# Fitting a helical minibinder to a bacterial cyclic nucleotide-binding domain protein

How can a small protein cover a surface that is both oily and charged? On this bacterial cyclic nucleotide-binding domain-containing protein, leucines and isoleucines lie among acidic, basic and hydroxyl side chains. Our 68-residue, two-helix binder must bury the nonpolar groups while leaving the polar ones with partners or water. All structures and outcomes here are computed predictions, and none has been confirmed by experiment.

Target sequence: MSMTPAAFREQFPGIAGHCDPGGLEDLLAAMETRNVHAGDAVTTDGEYCDSLFLVIDGKLVSQITSEKETIRLGVHKKGDCFGEVNILDPGPSTSSVIATGDCALLVLTHDAFHKLDRLHPQMTGNILRMLSSTMIERCRVADKLLFSKYAYIEGIKDNDSRKHHGLIDWGRDLLQKLHGHKKIQL

Starting binder: SKKEILEEILENLIEIAEKLEELENILFKIKDKSKDDDNKIIIKLIKKVQKRFKVVEKLFEYVEKMME

Structure prediction before any mutation:
């Protein structure tokens, strides 16, 4: 049973916002429902993943594990997503996501995303905007977790950064070009 | 509008890149200073950050293409 456009719009208003006609219907048609039970791993650290997962019911935990410990990275619940990295860069997952009870998910593969992008770039743009916001929040959570767990390490808060200034400069250049570009219209 | 969506994505990506630099710095300090017979969790976290840098790069490419 596929989810109705109205129900999806209520749960994922950032994705289902303003878009071209038919975009939401084609998105829903491109996704499959996956039902899982408590203890099922939807993704497993190191195993191939190419999909974005939207949580429509239930709760899941994200974690990484070694022989000595497990670190919980977060919880995903109704209205949340995960797989934001793998839908854009298919390959080994960097964490395990495990259902804590019965869950229902919508699944969007890398290939389905790119097919949708050719037909409905506003819809995929909405998805990418949501994914970028999700990544920001996850960075904040990771920051707090690391500072709490490793507070005993001297100088951990000092700004002695490794530099990726090429990416930041590239982003700023694109933003400047966007502000000056007269031909971009929707 | 398309311009507004792309602008929001670019602003978010710049912030993500800045935060990933902070996270990477923290993780390498942990790796360098911990008494660690087994750094596997820290190495996995570093790999997660590096994968996310790659995704940020892909998203900049996407936005650049969409601006054409």
């Amino acid at each position: 049973m596929s989810m109705t456009p109205a129900a999806f719009r209520e749960q994922f208003p950032g994705i289902a916002g303003h878009c071209d006609p038919g975009g939401l219907e084609d998105l829903l048609a491109a996704m499959e429902t996956r039902n899982v039970h408590a203890g099922d791993a939807v993704t497993t650290d190191g195993e191939y993943c190419d999909s974005l997962f939207l949580v429509i019911d239930g709760k899941l935990v994200s974690q990484i594990t070694s022989e000595k410990e497990t670190i919980r990275l977060g919880v995903h619940k109704k209205g949340d997503c995960f797989g934001e990295v793998n839908i854009l860069d298919p390959g080994p997952s960097t964490s395990s996501v495990i259902a804590t009870g019965d869950c229902a998910l919508l699944v969007l593969t890398h290939d389905a995303f790119h097919k949708l992008d050719r037909l409905h770039p506003q819809m995929t743009g909405n998805i990418l905007r949501m994914l970028s916001s999700t990544m920001i929040e996850r960075c904040r959570v990771a920051d707090k977790l690391l500072f709490s767990k490793y507070a005993y390490i001297e100088g951990i808060k000092d700004n002695d950064s490794r530099k990726h200034h090429g990416l930041i400069d590239w982003g700023r250049d694109l933003l400047q070009k966007l502000h000056g570009h007269k031909k971009i219209q929707l | 509008s398309k311009k507004e969506i792309l602008e929001e994505i670019l602003e978010n990506l710049i912030e993500i890149a800045e935060k990933l630099e902070e996270l990477e710095n923290i993780l390498f300090k942990i790796k360098d200073k911990s008494k660690d017979d087994d750094n596997k969790i820290i190495i996995k976290l570093i790999k997660k950050v590096q994968k996310r840098f790659k995704v940020v790069e892909k998203l900049f490419e996407y936005v650049e293409k969409m601006m054409e």

Every substitution is in the binder. Each mutant is made from the running best, initially the starting design, and compared with it.

## 1. E11I and I16S

Problem: What happens when helix 1 gains a nonpolar side chain through E11I and loses one through I16S?

Solution: Predicted affinity is essentially unchanged, and the running best stays. I11 touches target L175, as the glutamate did. S16 gives up isoleucine's packing against target S132, M135 and I136 but hydrogen-bonds to the I136 backbone, which may compensate.

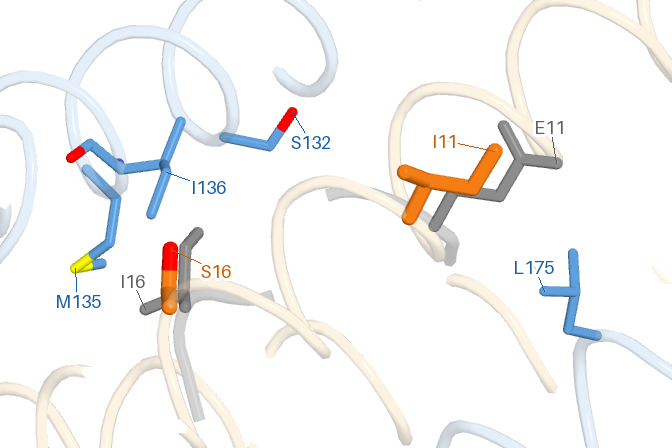
I16S and E11I near target S132, M135, I136 and L175, with old side chains gray, new ones orange and target residues blue. The close-ups each come from a single predicted structure, whose polar contacts are dashed; the text goes by what most predictions agree on, which may be fewer bonds.

## 2. E18L, K44E, V55T and K58Q

Problem: How does E18L in helix 1 fare alongside K44E, V55T and K58Q in helix 2?

Solution: The mutant is predicted to bind far worse and is dropped. Its placement is too uncertain to read new contacts. Binder E18, K44 and K58 had formed salt bridges with target R172, D45 and D89, respectively, while V55 lay against target V85, L88 and M135. Removing or reversing those charges together is a plausible cause.

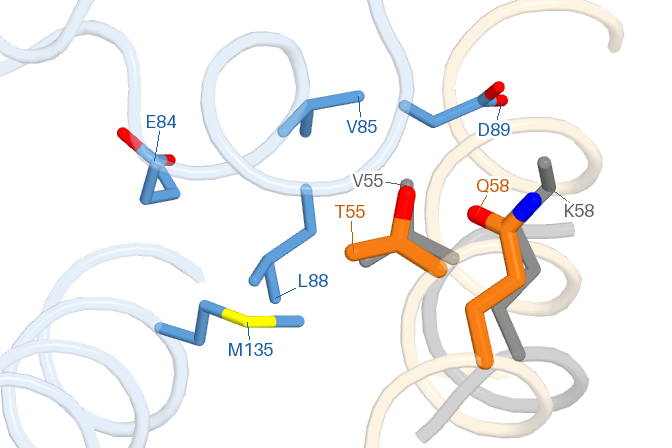
V55T and K58Q with target E84, V85, L88, D89 and M135.

## 3. I9A, I14L, E18L and E61Q

Problem: What follows from I9A, I14L and E18L in helix 1, plus E61Q in helix 2?

Solution: Predicted affinity falls sharply, so the running best stands. A9 lacks isoleucine's reach to target L128 and R129, and L18 still meets target I168 but cannot pair with R172. Binder N12 also loses its hydrogen bonds. L14 and Q61 keep their predecessors' partners, making positions 9 and 18 the likelier culprits.

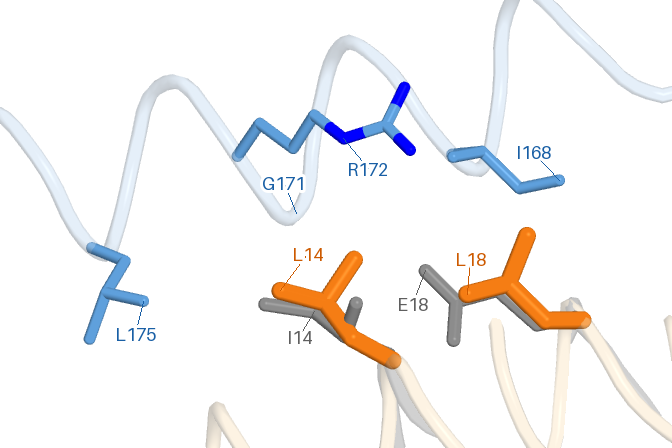
I14L and E18L with target I168, G171, R172 and L175.

## 4. L10K, A17Y, N25T and L45E

Problem: How does the interface respond to L10K, A17Y and N25T in helix 1 with L45E in helix 2?

Solution: The set is computed to be highly unfavorable and is discarded, with no reliable binding arrangement emerging. Binder L10 had nestled against target L174, L175 and L178, and L45 against target I64, so charges there may be costly to bury. Tyrosine might also crowd target I168, which A17 touched.

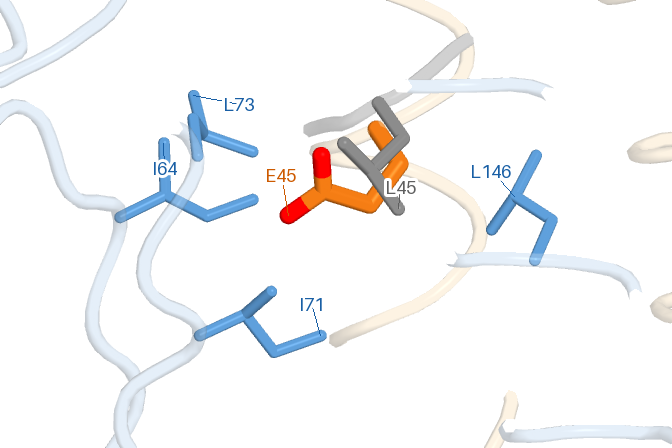
L45E, laid onto the earlier design's pose, with target I64, I71, L73 and L146.

## 5. L6R and E7K

Problem: What do two positive charges, L6R and E7K, do early in helix 1?

Solution: Predicted binding holds about level, and neither is kept. R6 retains leucine's contact with target L178, while K7 rests against target H179 without the glutamate's hydrogen bond. Their long carbon stems may supply enough packing.

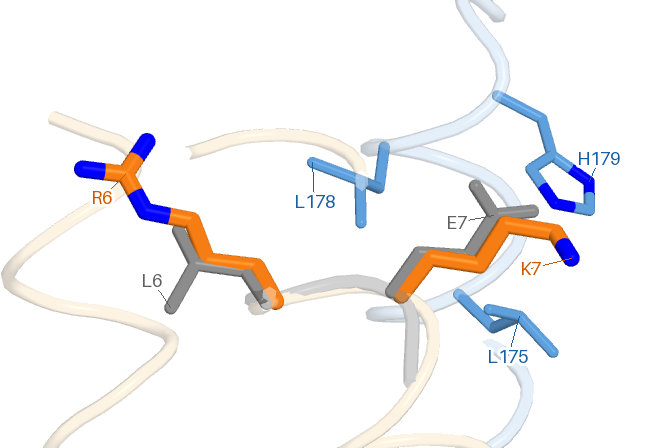
E7K and L6R with target L175, L178 and H179.

## 6. N12Q and E64D

Problem: Does one methylene matter, added by N12Q in helix 1 and removed by E64D in helix 2?

Solution: The pair is predicted to weaken binding and is set aside. Binder N12 hydrogen-bonded to target S132 and S133, whereas Q12 keeps only the S133 bond. D64 still touches target L174. The longer amide may fit the serines less well, though neither substitution is tested alone.

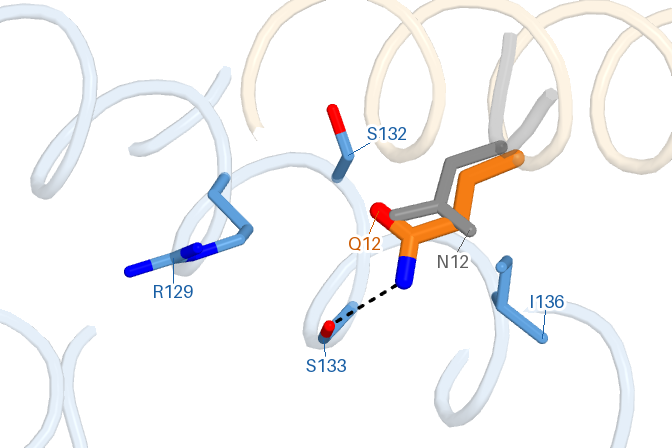
N12Q with target R129, S132, S133 and I136.

## 7. S1E, K2Y, L27W and Y62M

Problem: What comes of S1E and K2Y at the N-terminus, L27W in helix 1 and Y62M in helix 2?

Solution: They are predicted to diminish binding greatly, and the running best remains. The binder shifts, with Y2 meeting target P121 and Q122 where lysine met I184 and L186. W27 loses leucine's contact with target L146, and M62 lacks tyrosine's hydrogen bond to target D117. With so much moving, the cause is unclear.

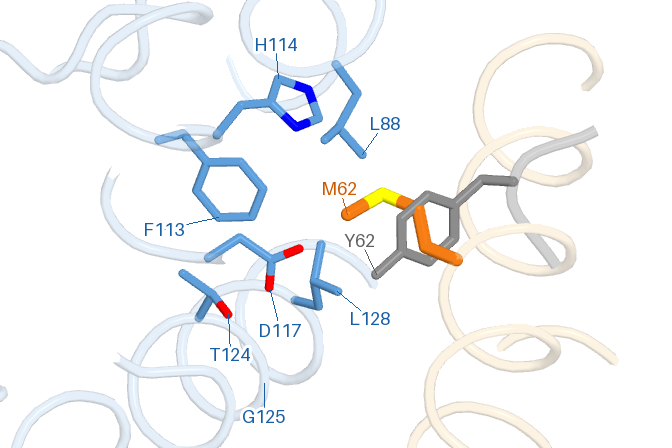
Y62M with target L88, F113, H114, D117, T124, G125 and L128.

## 8. N12R and F53Y

Problem: What is the effect of enlarging a side chain on each helix, through N12R and F53Y?

Solution: Predicted affinity falls steeply, and both are dropped. R12 hydrogen-bonds to target S133 and the R129 backbone, but loses asparagine's S132 bond and I136 contact. Y53 keeps target L167 while trading H164 for H165. A long cation may be a poor match for the serine site.

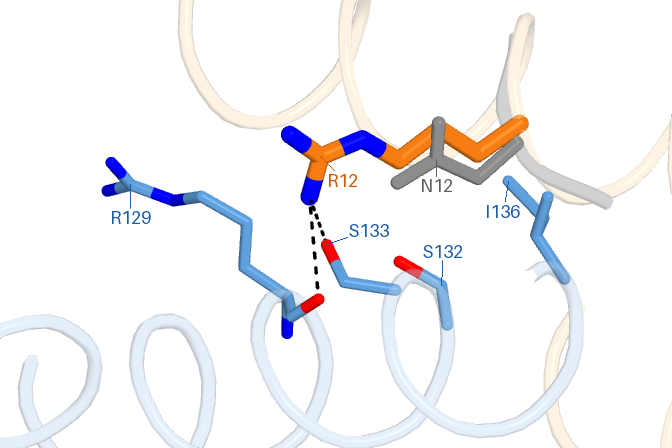
N12R with target R129, S132, S133 and I136.

## 9. K3N, N12A, E15P and K29I

Problem: How does helix 1 respond to K3N, N12A, E15P and K29I?

Solution: This mutant is predicted to bind much worse and goes no further. A12 cannot hydrogen-bond to the target serines. P15 forfeits glutamate's salt bridge with target R140 and may distort the helix. I29 loses lysine's hydrogen bonds to the backbone of target G155 and D158, and N3 only grazes target L178. Any of these could contribute.

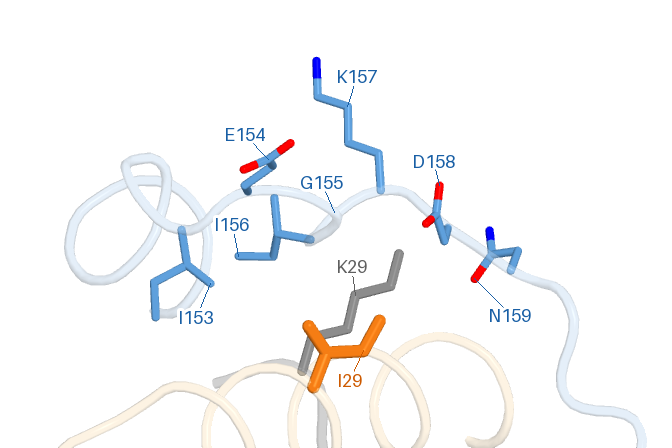
K29I beside the target loop from I153 to N159.

## 10. K29Q and R52Y

Problem: What happens when K29Q in helix 1 and R52Y in helix 2 each remove a positive charge?

Solution: The pair is predicted to strengthen binding and becomes the running best. Y52 replaces arginine's salt bridge to target E84 with a hydrogen bond, keeps V85 and M135, and adds C139. Q29 still grips the target loop, now through the K157 backbone. Tyrosine plausibly suits a spot that is part oily and part polar, but the credit belongs to the pair.

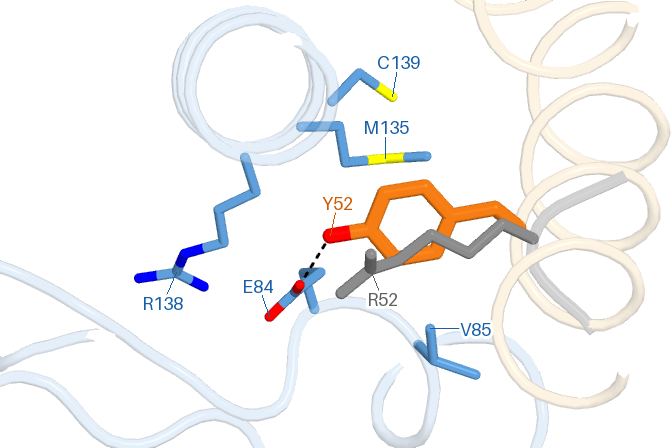
R52Y with target E84, V85, M135, R138 and C139.

## 11. F53H and E57G

Problem: What do the smaller residues of F53H and E57G do in helix 2?

Solution: They are computed to be roughly neutral and are not retained. Phenylalanine lay against target H164 and L167, while H53 merely brushes L167. Position 57 only skims target L167 and W170, before and after. Neither position seems to bear much load.

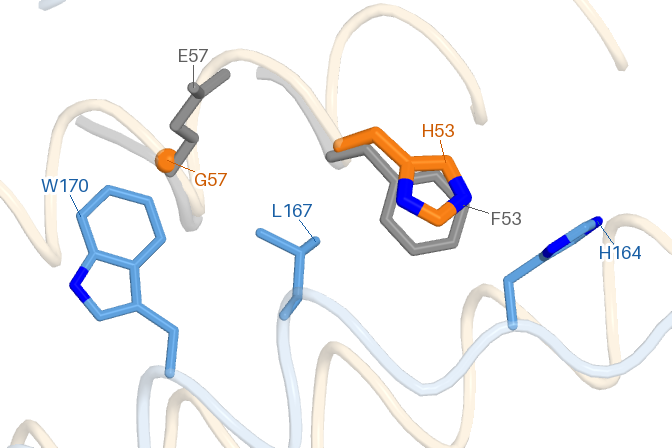
F53H and E57G with target H164, L167 and W170.

## 12. F53Q and Y62L

Problem: How does helix 2 fare when F53Q and Y62L replace two aromatic rings?

Solution: Predicted affinity hardly moves, leaving the running best in place. Q53 keeps target L167 but loses H164, and L62 meets target L128 just as tyrosine does. Neither ring appears essential in this background.

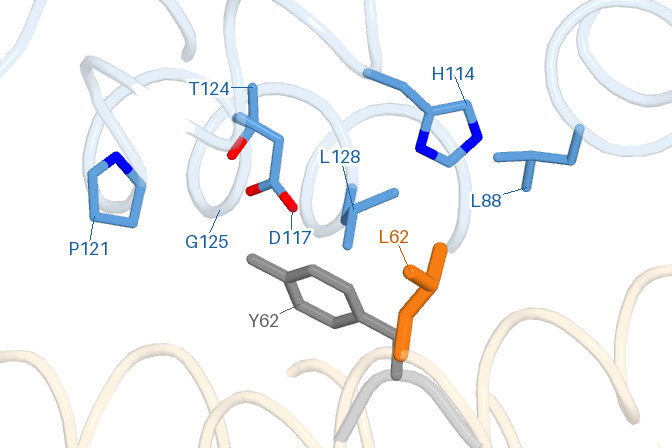
Y62L with target L88, H114, D117, P121, T124, G125 and L128.

## 13. N25Q, Y52H, E57D and K58Y

Problem: What results from N25Q in helix 1 with Y52H, E57D and K58Y in helix 2?

Solution: The combination is predicted to diminish binding and is dropped. H52 keeps the hydrogen bond to target E84 but loses C139. Q25 lacks asparagine's bonds to target K157 and N159, Y58 loses lysine's contact with target D89, and D57 stays peripheral. Several small losses may add up.

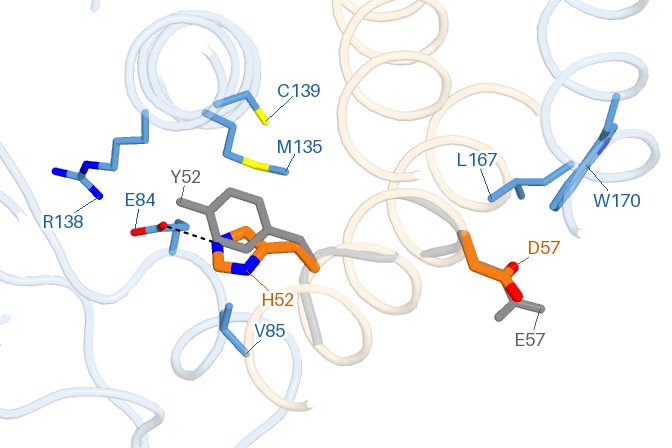
Y52H and E57D with target E84, V85, M135, R138, C139, L167 and W170.

## 14. L23I, D38E, V55A and Y62I

Problem: What does L23I in helix 1 do together with D38E, V55A and Y62I in helix 2?

Solution: Predicted binding is about the same, so nothing carries forward. The binder shifts, and I23 adds target L146 to leucine's partners C139, A142 and D143. A55 keeps target V85 and exchanges M135 for L88, I62 only grazes target L128 and nearby residues, and position 38 remains unengaged. Gains and losses may cancel.

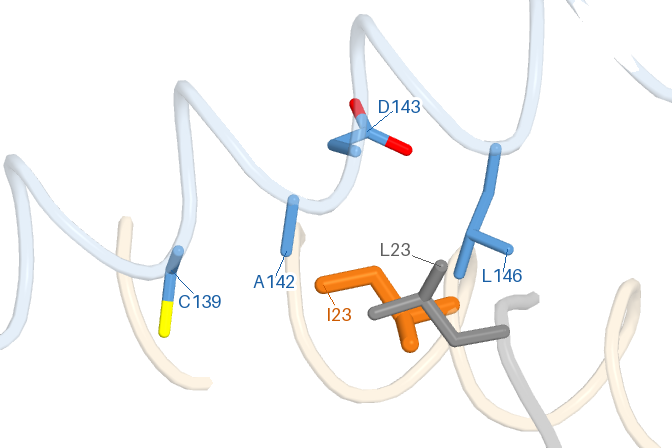
L23I with target C139, A142, D143 and L146.

## 15. I41Y and E64M

Problem: How do I41Y and E64M, near opposite ends of helix 2, affect the design?

Solution: Predicted affinity falls, and the running best stays. Y41 keeps target I64 and I71 but leaves T65, S66 and E69 for K149 and Y150. Binder M64 touches target W170 and L174, as glutamate did. The ring may fit less snugly than isoleucine, although methionine cannot be cleared.

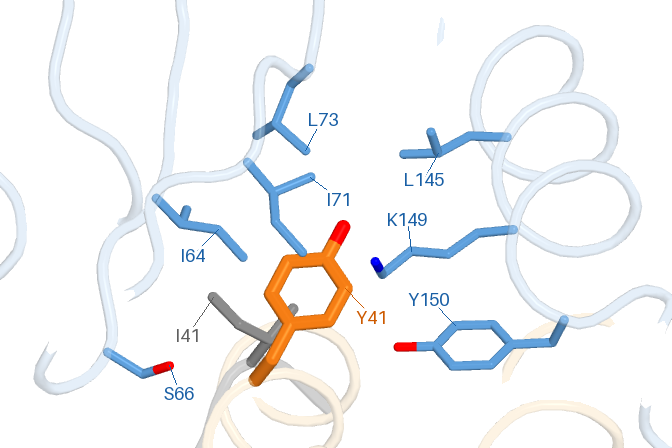
I41Y with target I64, S66, I71, L73, L145, K149 and Y150.

## 16. F28Y and E64K

Problem: What follows when F28Y adds a hydroxyl in helix 1 and E64K reverses a charge in helix 2?

Solution: The effect on binding is computed to be negligible, and neither is adopted. Y28 loses phenylalanine's faint contact with target K163. Binder K64 keeps target L174 but not W170. The glutamate had no salt bridge to the target, which may explain the tolerance.

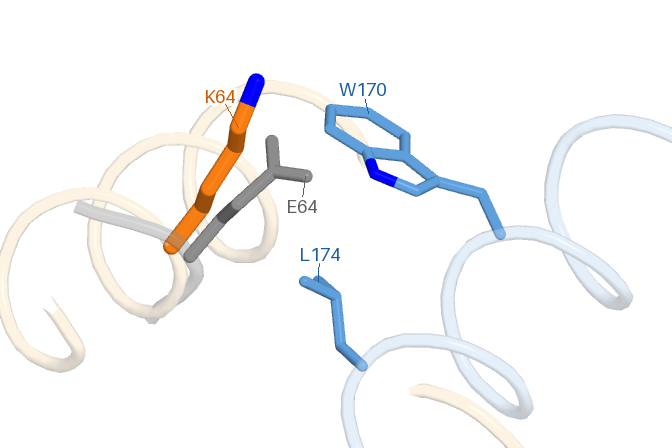
E64K with target W170 and L174.

## 17. I42V, K51R, L59M and F60L

Problem: What do I42V, K51R, L59M and F60L, all in helix 2, do together?

Solution: They are predicted to boost binding, and this mutant becomes the running best. R51 keeps lysine's contacts with target V85 and T94, adding a salt bridge to D89 and hydrogen bonds to the D89 and P92 backbones. M59 extends from target L88 and L128 to L131. V42 retains target Y150, while L60 keeps target L167 and W170 but loses G171 and L174. Arginine's branched donor group and methionine's flexible reach are plausible contributors, though neither is isolated.

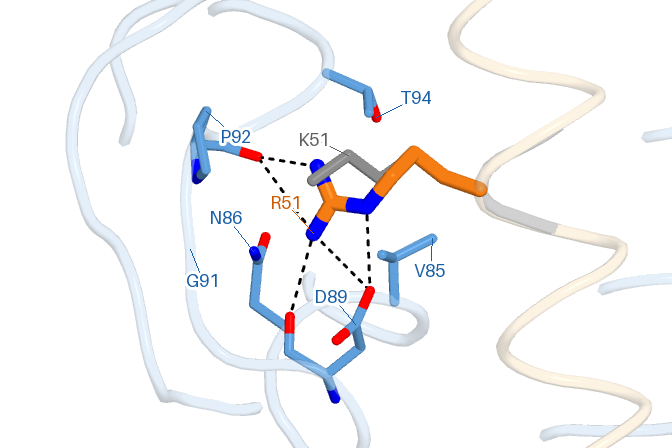
K51R with target V85, N86, D89, G91, P92 and T94.

## What the target wants

The best design overall carries K29Q, I42V, K51R, R52Y, L59M and F60L. Its interface is modelled with confidence, and it is predicted to bind better than the start.

Final binder: SKKEILEEILENLIEIAEKLEELENILFQIKDKSKDDDNKIVIKLIKKVQRYFKVVEKMLEYVEKMME

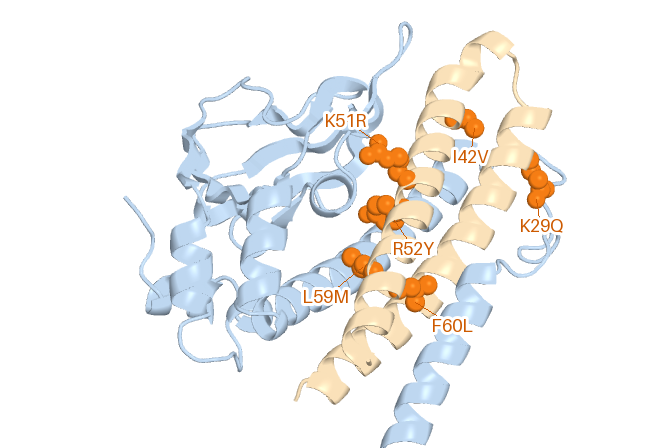
The whole final complex, with the target pale blue, the binder pale orange and side chains that differ from the start as orange spheres.

Because substitutions come in groups, advice on single positions is inference. On helix 1, the predictions favor nonpolar I9 and L10 against target L128 and L174, and acidic E15 and E18 facing target R140 and R172. They also favor asparagine at binder position 12, between the target serines, since every mutant replacing it fares worse. Polar N25 and Q29 hold the target loop by its backbone.

On helix 2, they favor aliphatic I41 against target I64 and I71, Y52 spanning target E84 and M135, basic R51 near target D89, and M59 reaching target L131. Binder positions 6, 7, 53, 57 and 62 accept at least some changes. The predictions argue against charging binder positions 10 and 45, placing proline within helix 1, or stripping several salt bridges at once.